User: The target is glucan 1,4-alpha-maltotetraohydrolase from Pseudomonas, possibly just one domain. Where does this 86-residue minibinder sit on it?

Target: MNRISYLLPLSVLLMAILPANGYAGATWTYSLPVNFRCDNGVTTMGYSVYVEGNTKELGNDKAAEAFKLTPSAYPSWTGKVTFLNLKPDDVVTWKCIIRNETNPGDVKDEGPENNVTLSFKSTPQATASF

Starting binder: QEAFEAALREPPLGETLMRMLQSMLADAEAAGIDVDNPDREQPYPVPQILPDVSPEERELMERGWEVIRGYSLAELKAMYREAAAQ

The predicted pose of the binder on its target:
């Protein structure tokens, strides 16, 4: 072989330490959707059903930052949440809550805690009832 | 596709765009994502720009992302392969 071989070991070491093509500027996460449904969400005026959970999108376990659902066929409430910083097979914990729409600290009810597993292959259906 | 070709012709944005696509498609394949899927609404890679990237490079990557996110993975793969062959 030739002199290029001697330069390759040094160049390879430096490239292994230093950023290379595009990859060095970012890593990649994934946009992973889930369809949520809370059944038996019986509310009074000024209250809605939300999903509270252990991700940013679900409020980091804070009711005041929970994801608001829509009453699709009352008293069932639905919404689609897209998770941005998670990987397939990650498990998200969540629960249905009934919370005041304008006073976020006013929580009237909470359902049981649930899990949903994220997937590349299909949009999971995350369903629970009060 | 016009936004993609316009971005390729604008240095240094074009160079950043190609590095991002190379990294994105390689990571998606390694993760088991179907990079030939024409559906933009399926799970989609999102860049986590590293904190030590300069402000100037971060702006270019953000602009590159705005171009990339307009296309399906199948479209991006085809466009990347065409651009890389030139």
């Amino acid at each position: 072989m030739n002199r290029i071989s001697y330069l390759l070991p040094l160049s390879v070491l430096l490239m292994a330490i230093l950023p290379a093509n595009g990859y060095a500027g970012a890593t990649w996460t994934y946009s992973l959707p889930v369809n949520f449904r809370c059944d038996n969400g019986v509310t009074t005026m000024g209250y809605s059903v939300y999903v509270e959970g252990n991700t940013k999108e679900l409020g980091n376990d804070k009711a005041a930052e929970a994801f608001k659902l829509t009453p699709s066929a009352y008293p069932s409430w639905t919404g689609k949440v897209t998770f941005l910083n998670l990987k397939p097979d990650d498990v998200v914990t969540w629960k249905c809550i009934i919370r005041n729409e304008t006073n976020p600290g006013d929580v009237k009810d909470e359902g049981p805690e649930n899990n949903v597993t994220l997937s590349f292959k299909s949009t999971p259906q995350a369903t629970a009832s009060f | 596709q016009e936004a993609f070709e316009a971005a390729l012709r604008e240095p240094p944005l074009g160079e950043t765009l190609m590095r991002m696509l190379q990294s994105m498609l390689a990571d998606a394949e390694a993760a088991g994502i179907d990079v030939d899927n024409p559906d933009r609404e399926q799970p989609y890679p999102v860049p986590q720009i590293l904190p030590d990237v300069s402000p100037e490079e971060r702006e270019l990557m953000e602009r590159g992302w705005e171009v990339i996110r307009g296309y399906s993975l199948a479209e991006l793969k085809a466009m990347y392969r065409e651009a890389a062959a030139q």

Expert: It lies along the target strand from Ala26 to Pro33, pairing with it through backbone hydrogen bonds. The binder's second helix and following loop cover target Trp28, Tyr30 and Phe120. All structures and binding effects here are computed, not measured.

User: Take the best design so far as the reference. Could P45Y boost affinity?

Expert: No, predicted binding falls. Binder Pro45, in the strand, rests against target Tyr30, and with tyrosine no reliable pose emerges. The larger ring may fit poorly.

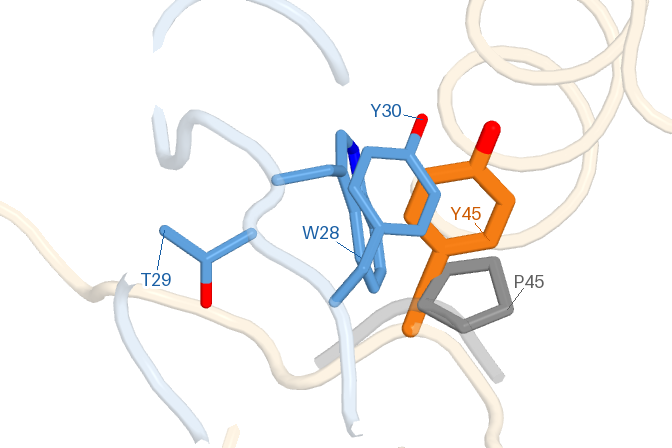
P45Y overlaid on the reference pose, with the old side chain gray, the new orange, and target Trp28, Thr29 and Tyr30 blue. Each close-up shows one of several predicted models, with close polar atoms joined by dashes; the description keeps to bonds found in a majority of the models.

User: Does M20G/A31G/Q48L enhance binding?

Expert: No, modelled binding weakens, and the binder's placement becomes uncertain. In the reference, binder Met20 grazes target Trp28, binder Ala31 meets target Tyr30 and Phe120, and binder Gln48 pairs with target Thr27. Two glycines may loosen the helix, but no mutation is isolated.

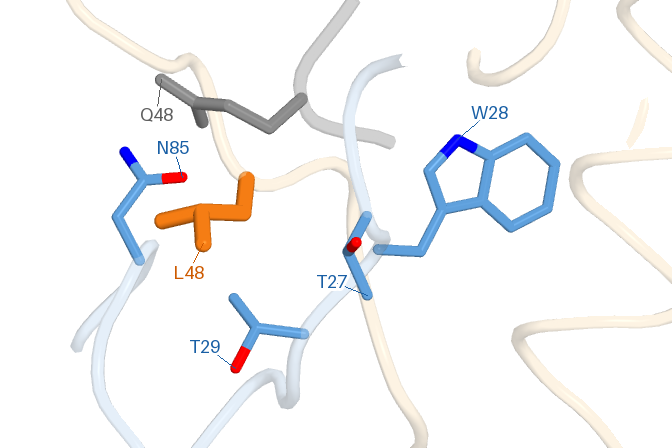
Q48L with target Thr27, Trp28, Thr29 and Asn85.

User: Assume Y44H is introduced. Is binding predicted to drop?

Expert: No, it is predicted to rise, and this variant becomes the reference. Either strand residue pairs with target Ser31 through the backbone. The benefit may be indirect: binder Ala28 gains a backbone hydrogen bond to target Tyr30, and binder Glu41 reaches target Pro33.

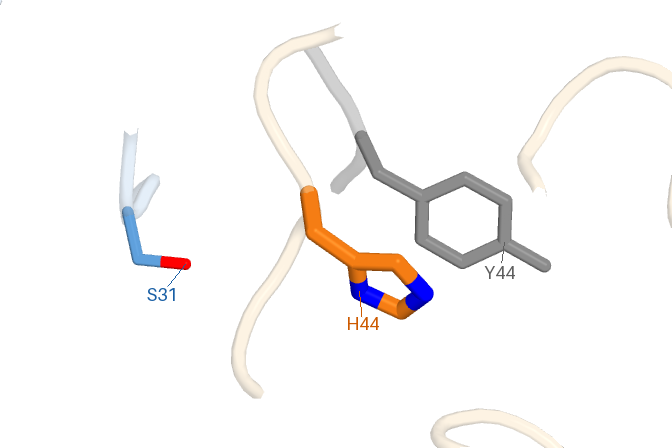
Y44H with target Ser31.

User: Could I49V strengthen binding?

Expert: No, predicted binding falls sharply. Binder Ile49, in the strand, only brushes target Gly25 and Ala26, yet valine leaves no dependable pose. Such light contacts don't explain the loss.

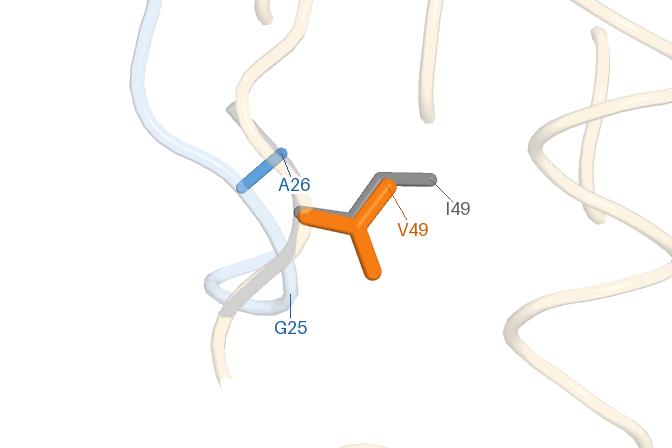
I49V overlaid on the reference pose, with target Gly25 and Ala26.

User: Does R19K/P43I/E57D improve binding?

Expert: No, computed binding declines. Binder Lys19 still meets target Tyr23, while Asp57 loses glutamate's faint touch there. Binder Ile43 keeps proline's contacts with target Tyr30, Leu32 and Phe120. Despite gains elsewhere, binder Ala31 loses target Phe120, and binder Glu41 loses target Pro33 and a salt bridge to Lys80. No single mutation can be blamed.

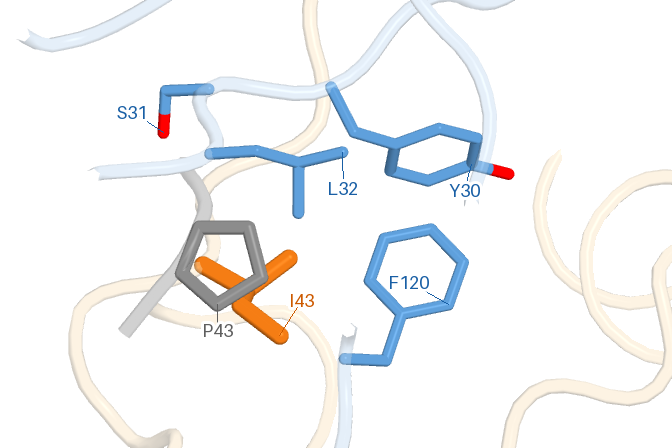
P43I with target Tyr30, Ser31, Leu32 and Phe120.

User: With A28L, is binding predicted to drop?

Expert: Yes, it is predicted to drop. This helix position trades its backbone hydrogen bond to target Tyr30 for packing against it. Binder Ile33 loses target Tyr30 and binder Pro43 loses target Leu32, suggesting that leucine crowds its neighbors.

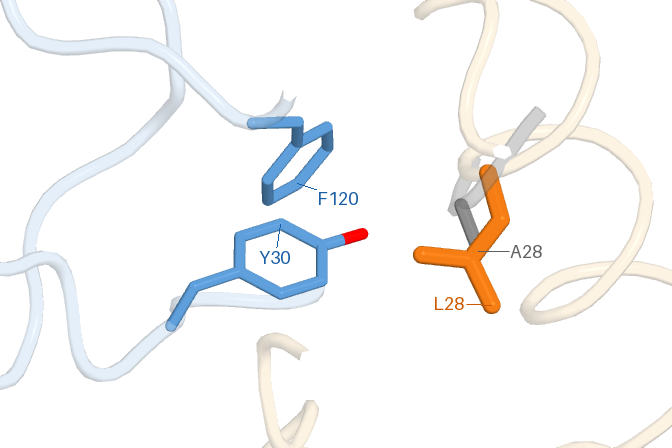
A28L with target Tyr30 and Phe120, the old binder overlaid on the new pose.

User: Could G32W boost affinity?

Expert: No, predicted binding stays about level, so the reference stands. Binder Gly32, in the loop, skims target Phe120 and Lys121. Tryptophan lies against that lysine without evident benefit.

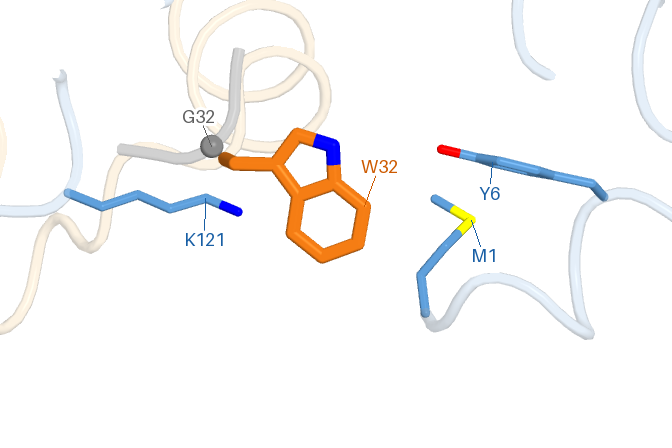
G32W with target Met1, Tyr6 and Lys121.

User: Does L50N enhance binding?

Expert: Yes, predicted binding improves greatly, making this the reference. The loop residue keeps its backbone bond and packing with target Gly25, gives up target Ala26, and hydrogen-bonds to the backbone of target Ala24. An amide plausibly suits this exposed backbone better than a hydrocarbon.

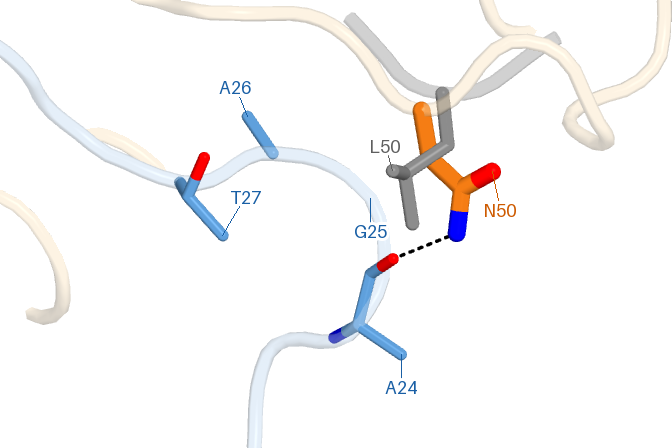
L50N with target Ala24, Gly25, Ala26 and Thr27.

User: Suppose R40N/P47A/N50D is introduced. Is binding expected to fall?

Expert: Yes, it is expected to fall steeply. Binder Arg40, in the loop, bonds to the backbone of target Ser119, Phe120 and Ser122, whereas asparagine merely grazes target Thr123. Binder Asp50 lacks the bond to target Ala24, while binder Ala47 still touches target Trp28. Lost hydrogen bonds may contribute, but the three effects are entangled.

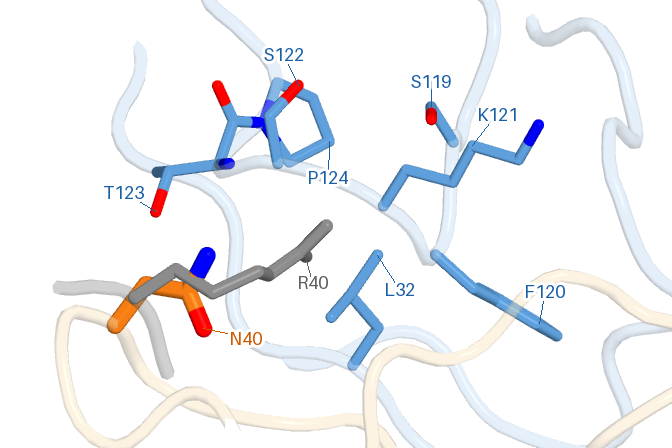
R40N with target Leu32 and Ser119 through Pro124.

User: Could P43L tighten binding?

Expert: No, modelled binding is far weaker. Leucine retains this loop position's contacts with target Tyr30, Leu32 and Phe120, and binder Met20 gains target Trp28. However, binder Ala31 loses target Phe120, as in the variant containing P43I. Proline's rigidity may keep the loop in shape.

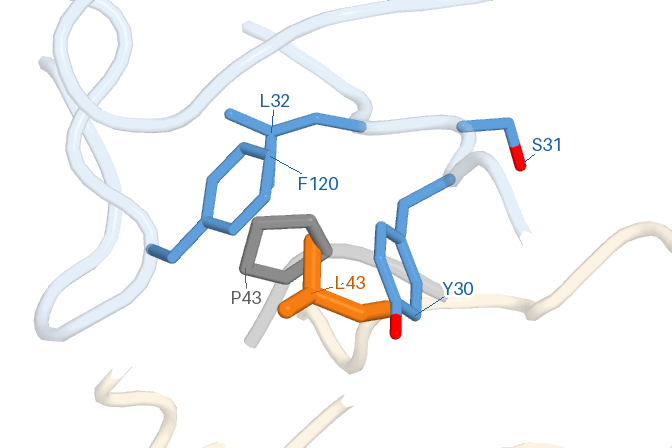
P43L with target Tyr30, Ser31, Leu32 and Phe120.

User: Does M24Y/D27L/Q48F enhance binding?

Expert: No, predicted binding is much reduced, with no trustworthy pose. In the reference, binder Met24 and Asp27 cover target Trp28 from the helix, while binder Asp27 and Gln48 hydrogen-bond to target Tyr30 and Thr29, respectively. Added bulk or lost polar groups could be responsible.

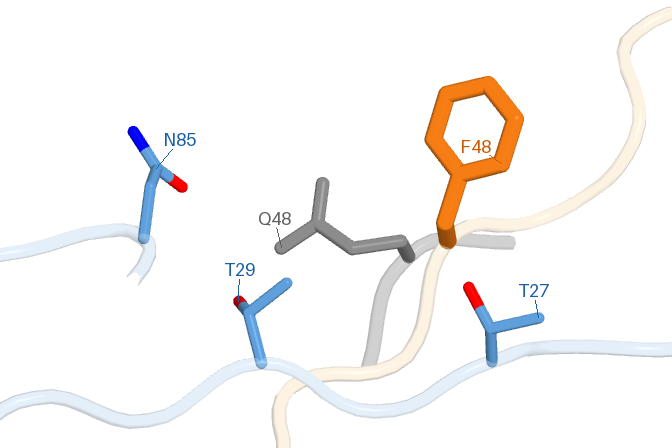
Q48F overlaid on the reference pose, with target Thr27, Thr29 and Asn85.

User: Assume G32T is introduced. Is binding predicted to drop?

Expert: Yes, a large drop is predicted. Threonine keeps only the faint touch on target Lys121. Contacts explain little here; since tryptophan is tolerated, branching near the backbone may matter more than size.

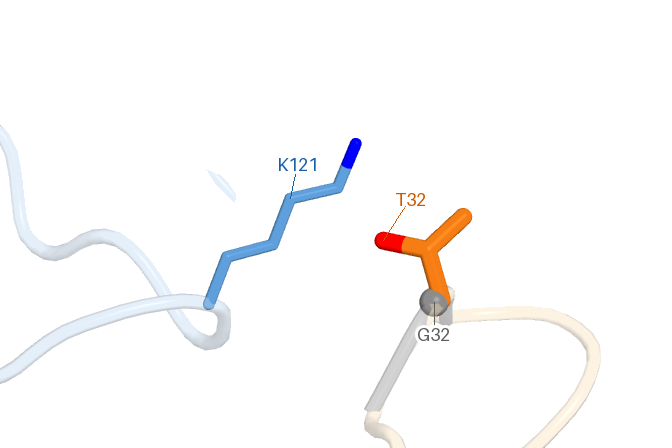
G32T with target Lys121, the old binder overlaid on the new pose.

User: Could I33L boost affinity?

Expert: No, computed affinity falls sharply. Both side chains reach target Tyr30 and Phe120, but hydrogen bonds vanish from binder Ala28 to target Tyr30 and from binder Arg40 to target Ser119 and Phe120. Isoleucine's shape may position the surrounding loop.

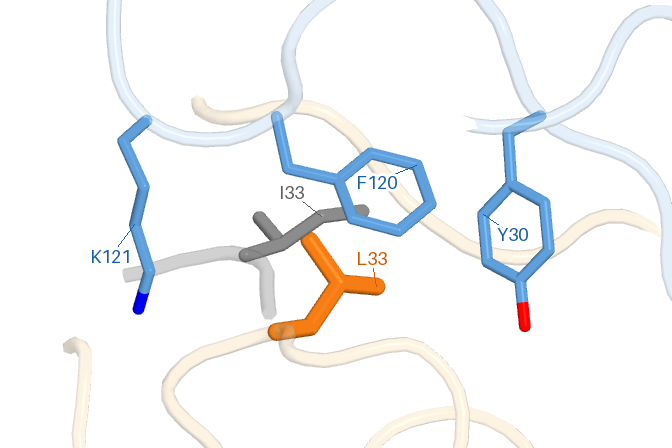
I33L with target Tyr30, Phe120 and Lys121.

User: Does P47A alone improve binding?

Expert: No, it greatly weakens predicted binding. Alanine, like proline, contacts target Trp28, but the binder shifts, gaining some contacts while losing the same hydrogen bonds as with I33L. Proline probably holds the strand in position.

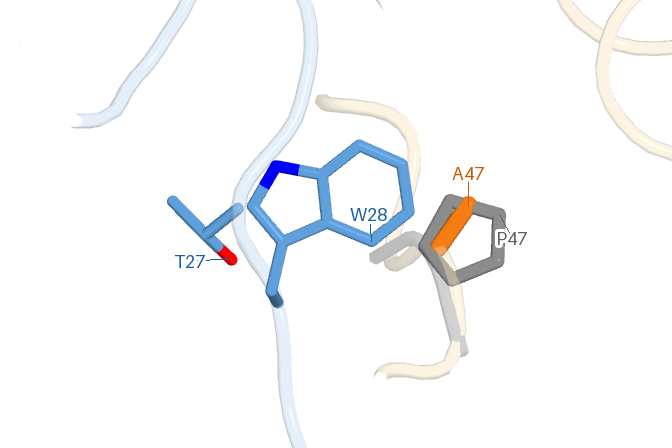
P47A with target Thr27 and Trp28, the old binder overlaid on the new pose.

User: With R40N alone, is binding expected to fall?

Expert: Yes, it is expected to fall. Arginine's hydrogen bonds and its packing against target Phe120 and Ser122 give way to no lasting contact. Asparagine is probably too short.

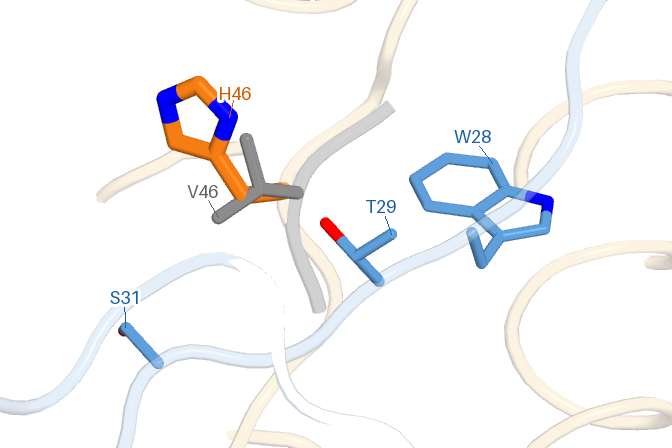
V46H, a mutation from a separate variant, overlaid on the reference pose with target Trp28, Thr29 and Ser31.

User: Could M24I/D27I/V46H, which precedes R40N in the series and shares its reference, strengthen binding?

Expert: No, predicted binding is far weaker, and no pose is convincing. Binder Met24 and Asp27, which cover target Trp28, are again replaced, along with binder Val46, which pairs with target Thr29. Two branched residues may strain the helix, but unlike with R40N alone, the cause is not isolated.

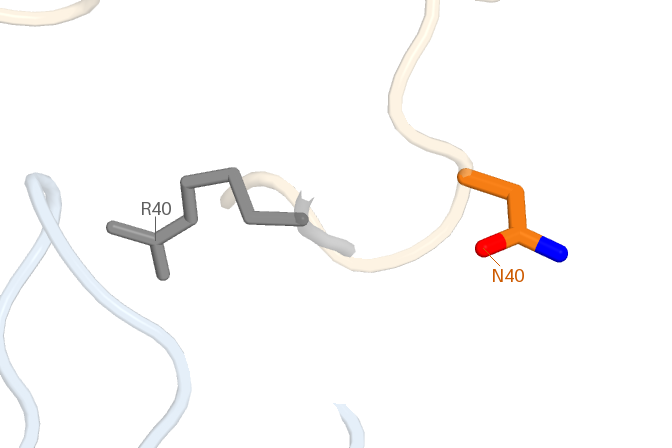
The single mutation R40N, the old binder overlaid on the new pose, with no target residue near enough to draw.

User: Does R40Y/P45M/Q48L enhance binding?

Expert: Yes, predicted binding improves, and this becomes the reference. Binder Tyr40 keeps a bond to the backbone of target Phe120 and lies along target Phe120 to Ser122. Binder Met45 retains target Trp28 and Tyr30, perhaps flexing where tyrosine cannot. Binder Leu48 keeps its pairing with target Thr27 and its packing against Thr29, but loses the hydrogen bond to the latter. Binder Glu41 and His44 gain contacts with target Thr123 and Pro33, respectively. The credit belongs to the combination.

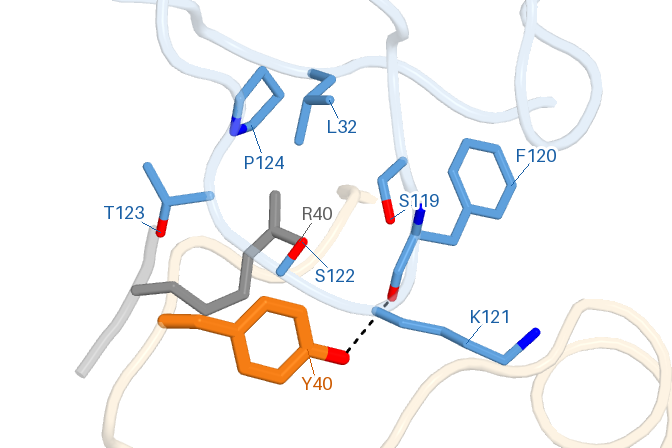
R40Y with target Leu32 and Ser119 through Pro124.

User: Which design is best overall?

Expert: Y44H/L50N combined with R40Y/P45M/Q48L, which is predicted to bind far better than the start, in a confidently modelled pose.

Final binder: QEAFEAALREPPLGETLMRMLQSMLADAEAAGIDVDNPDYEQPHMVPLINPDVSPEERELMERGWEVIRGYSLAELKAMYREAAAQ

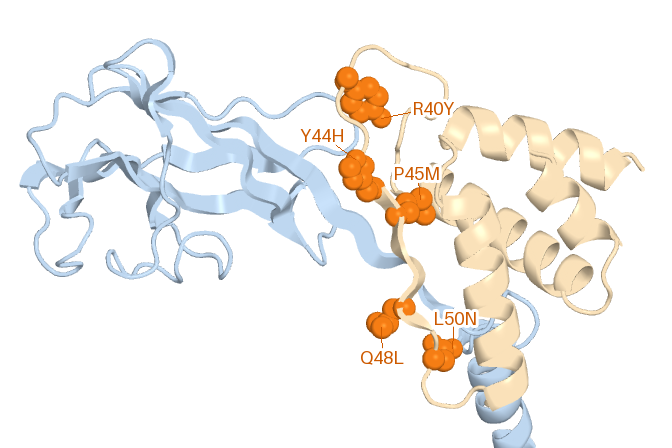
The final complex, with the target pale blue, the binder pale orange, and side chains changed from the start as orange spheres.

User: What does this target want from a binder?

Expert: The predictions favor a strand whose positions 44, 46 and 48 pair with target Ser31, Thr29 and Thr27, with histidine preferred over tyrosine at 44. They favor snug, mostly nonpolar cover for target Trp28, Tyr30 and Phe120 from binder Met24, Ala31, Ile33, Pro43, Met45 and Pro47, with binder Asp27 adding hydrogen bonding. At either end, they favor side chains able to reach target backbone: arginine or tyrosine at binder position 40, and asparagine at 50, although its bond to target Ala24 is not seen in the final model.

In the binder, they disfavor replacing Pro43 or Pro47, shortening residue 40, and placing leucine at 28, threonine at 32 or tyrosine at 45. Even the conservative I33L and I49V carry large predicted costs, so similar chemistry is no guarantee of a similar fit.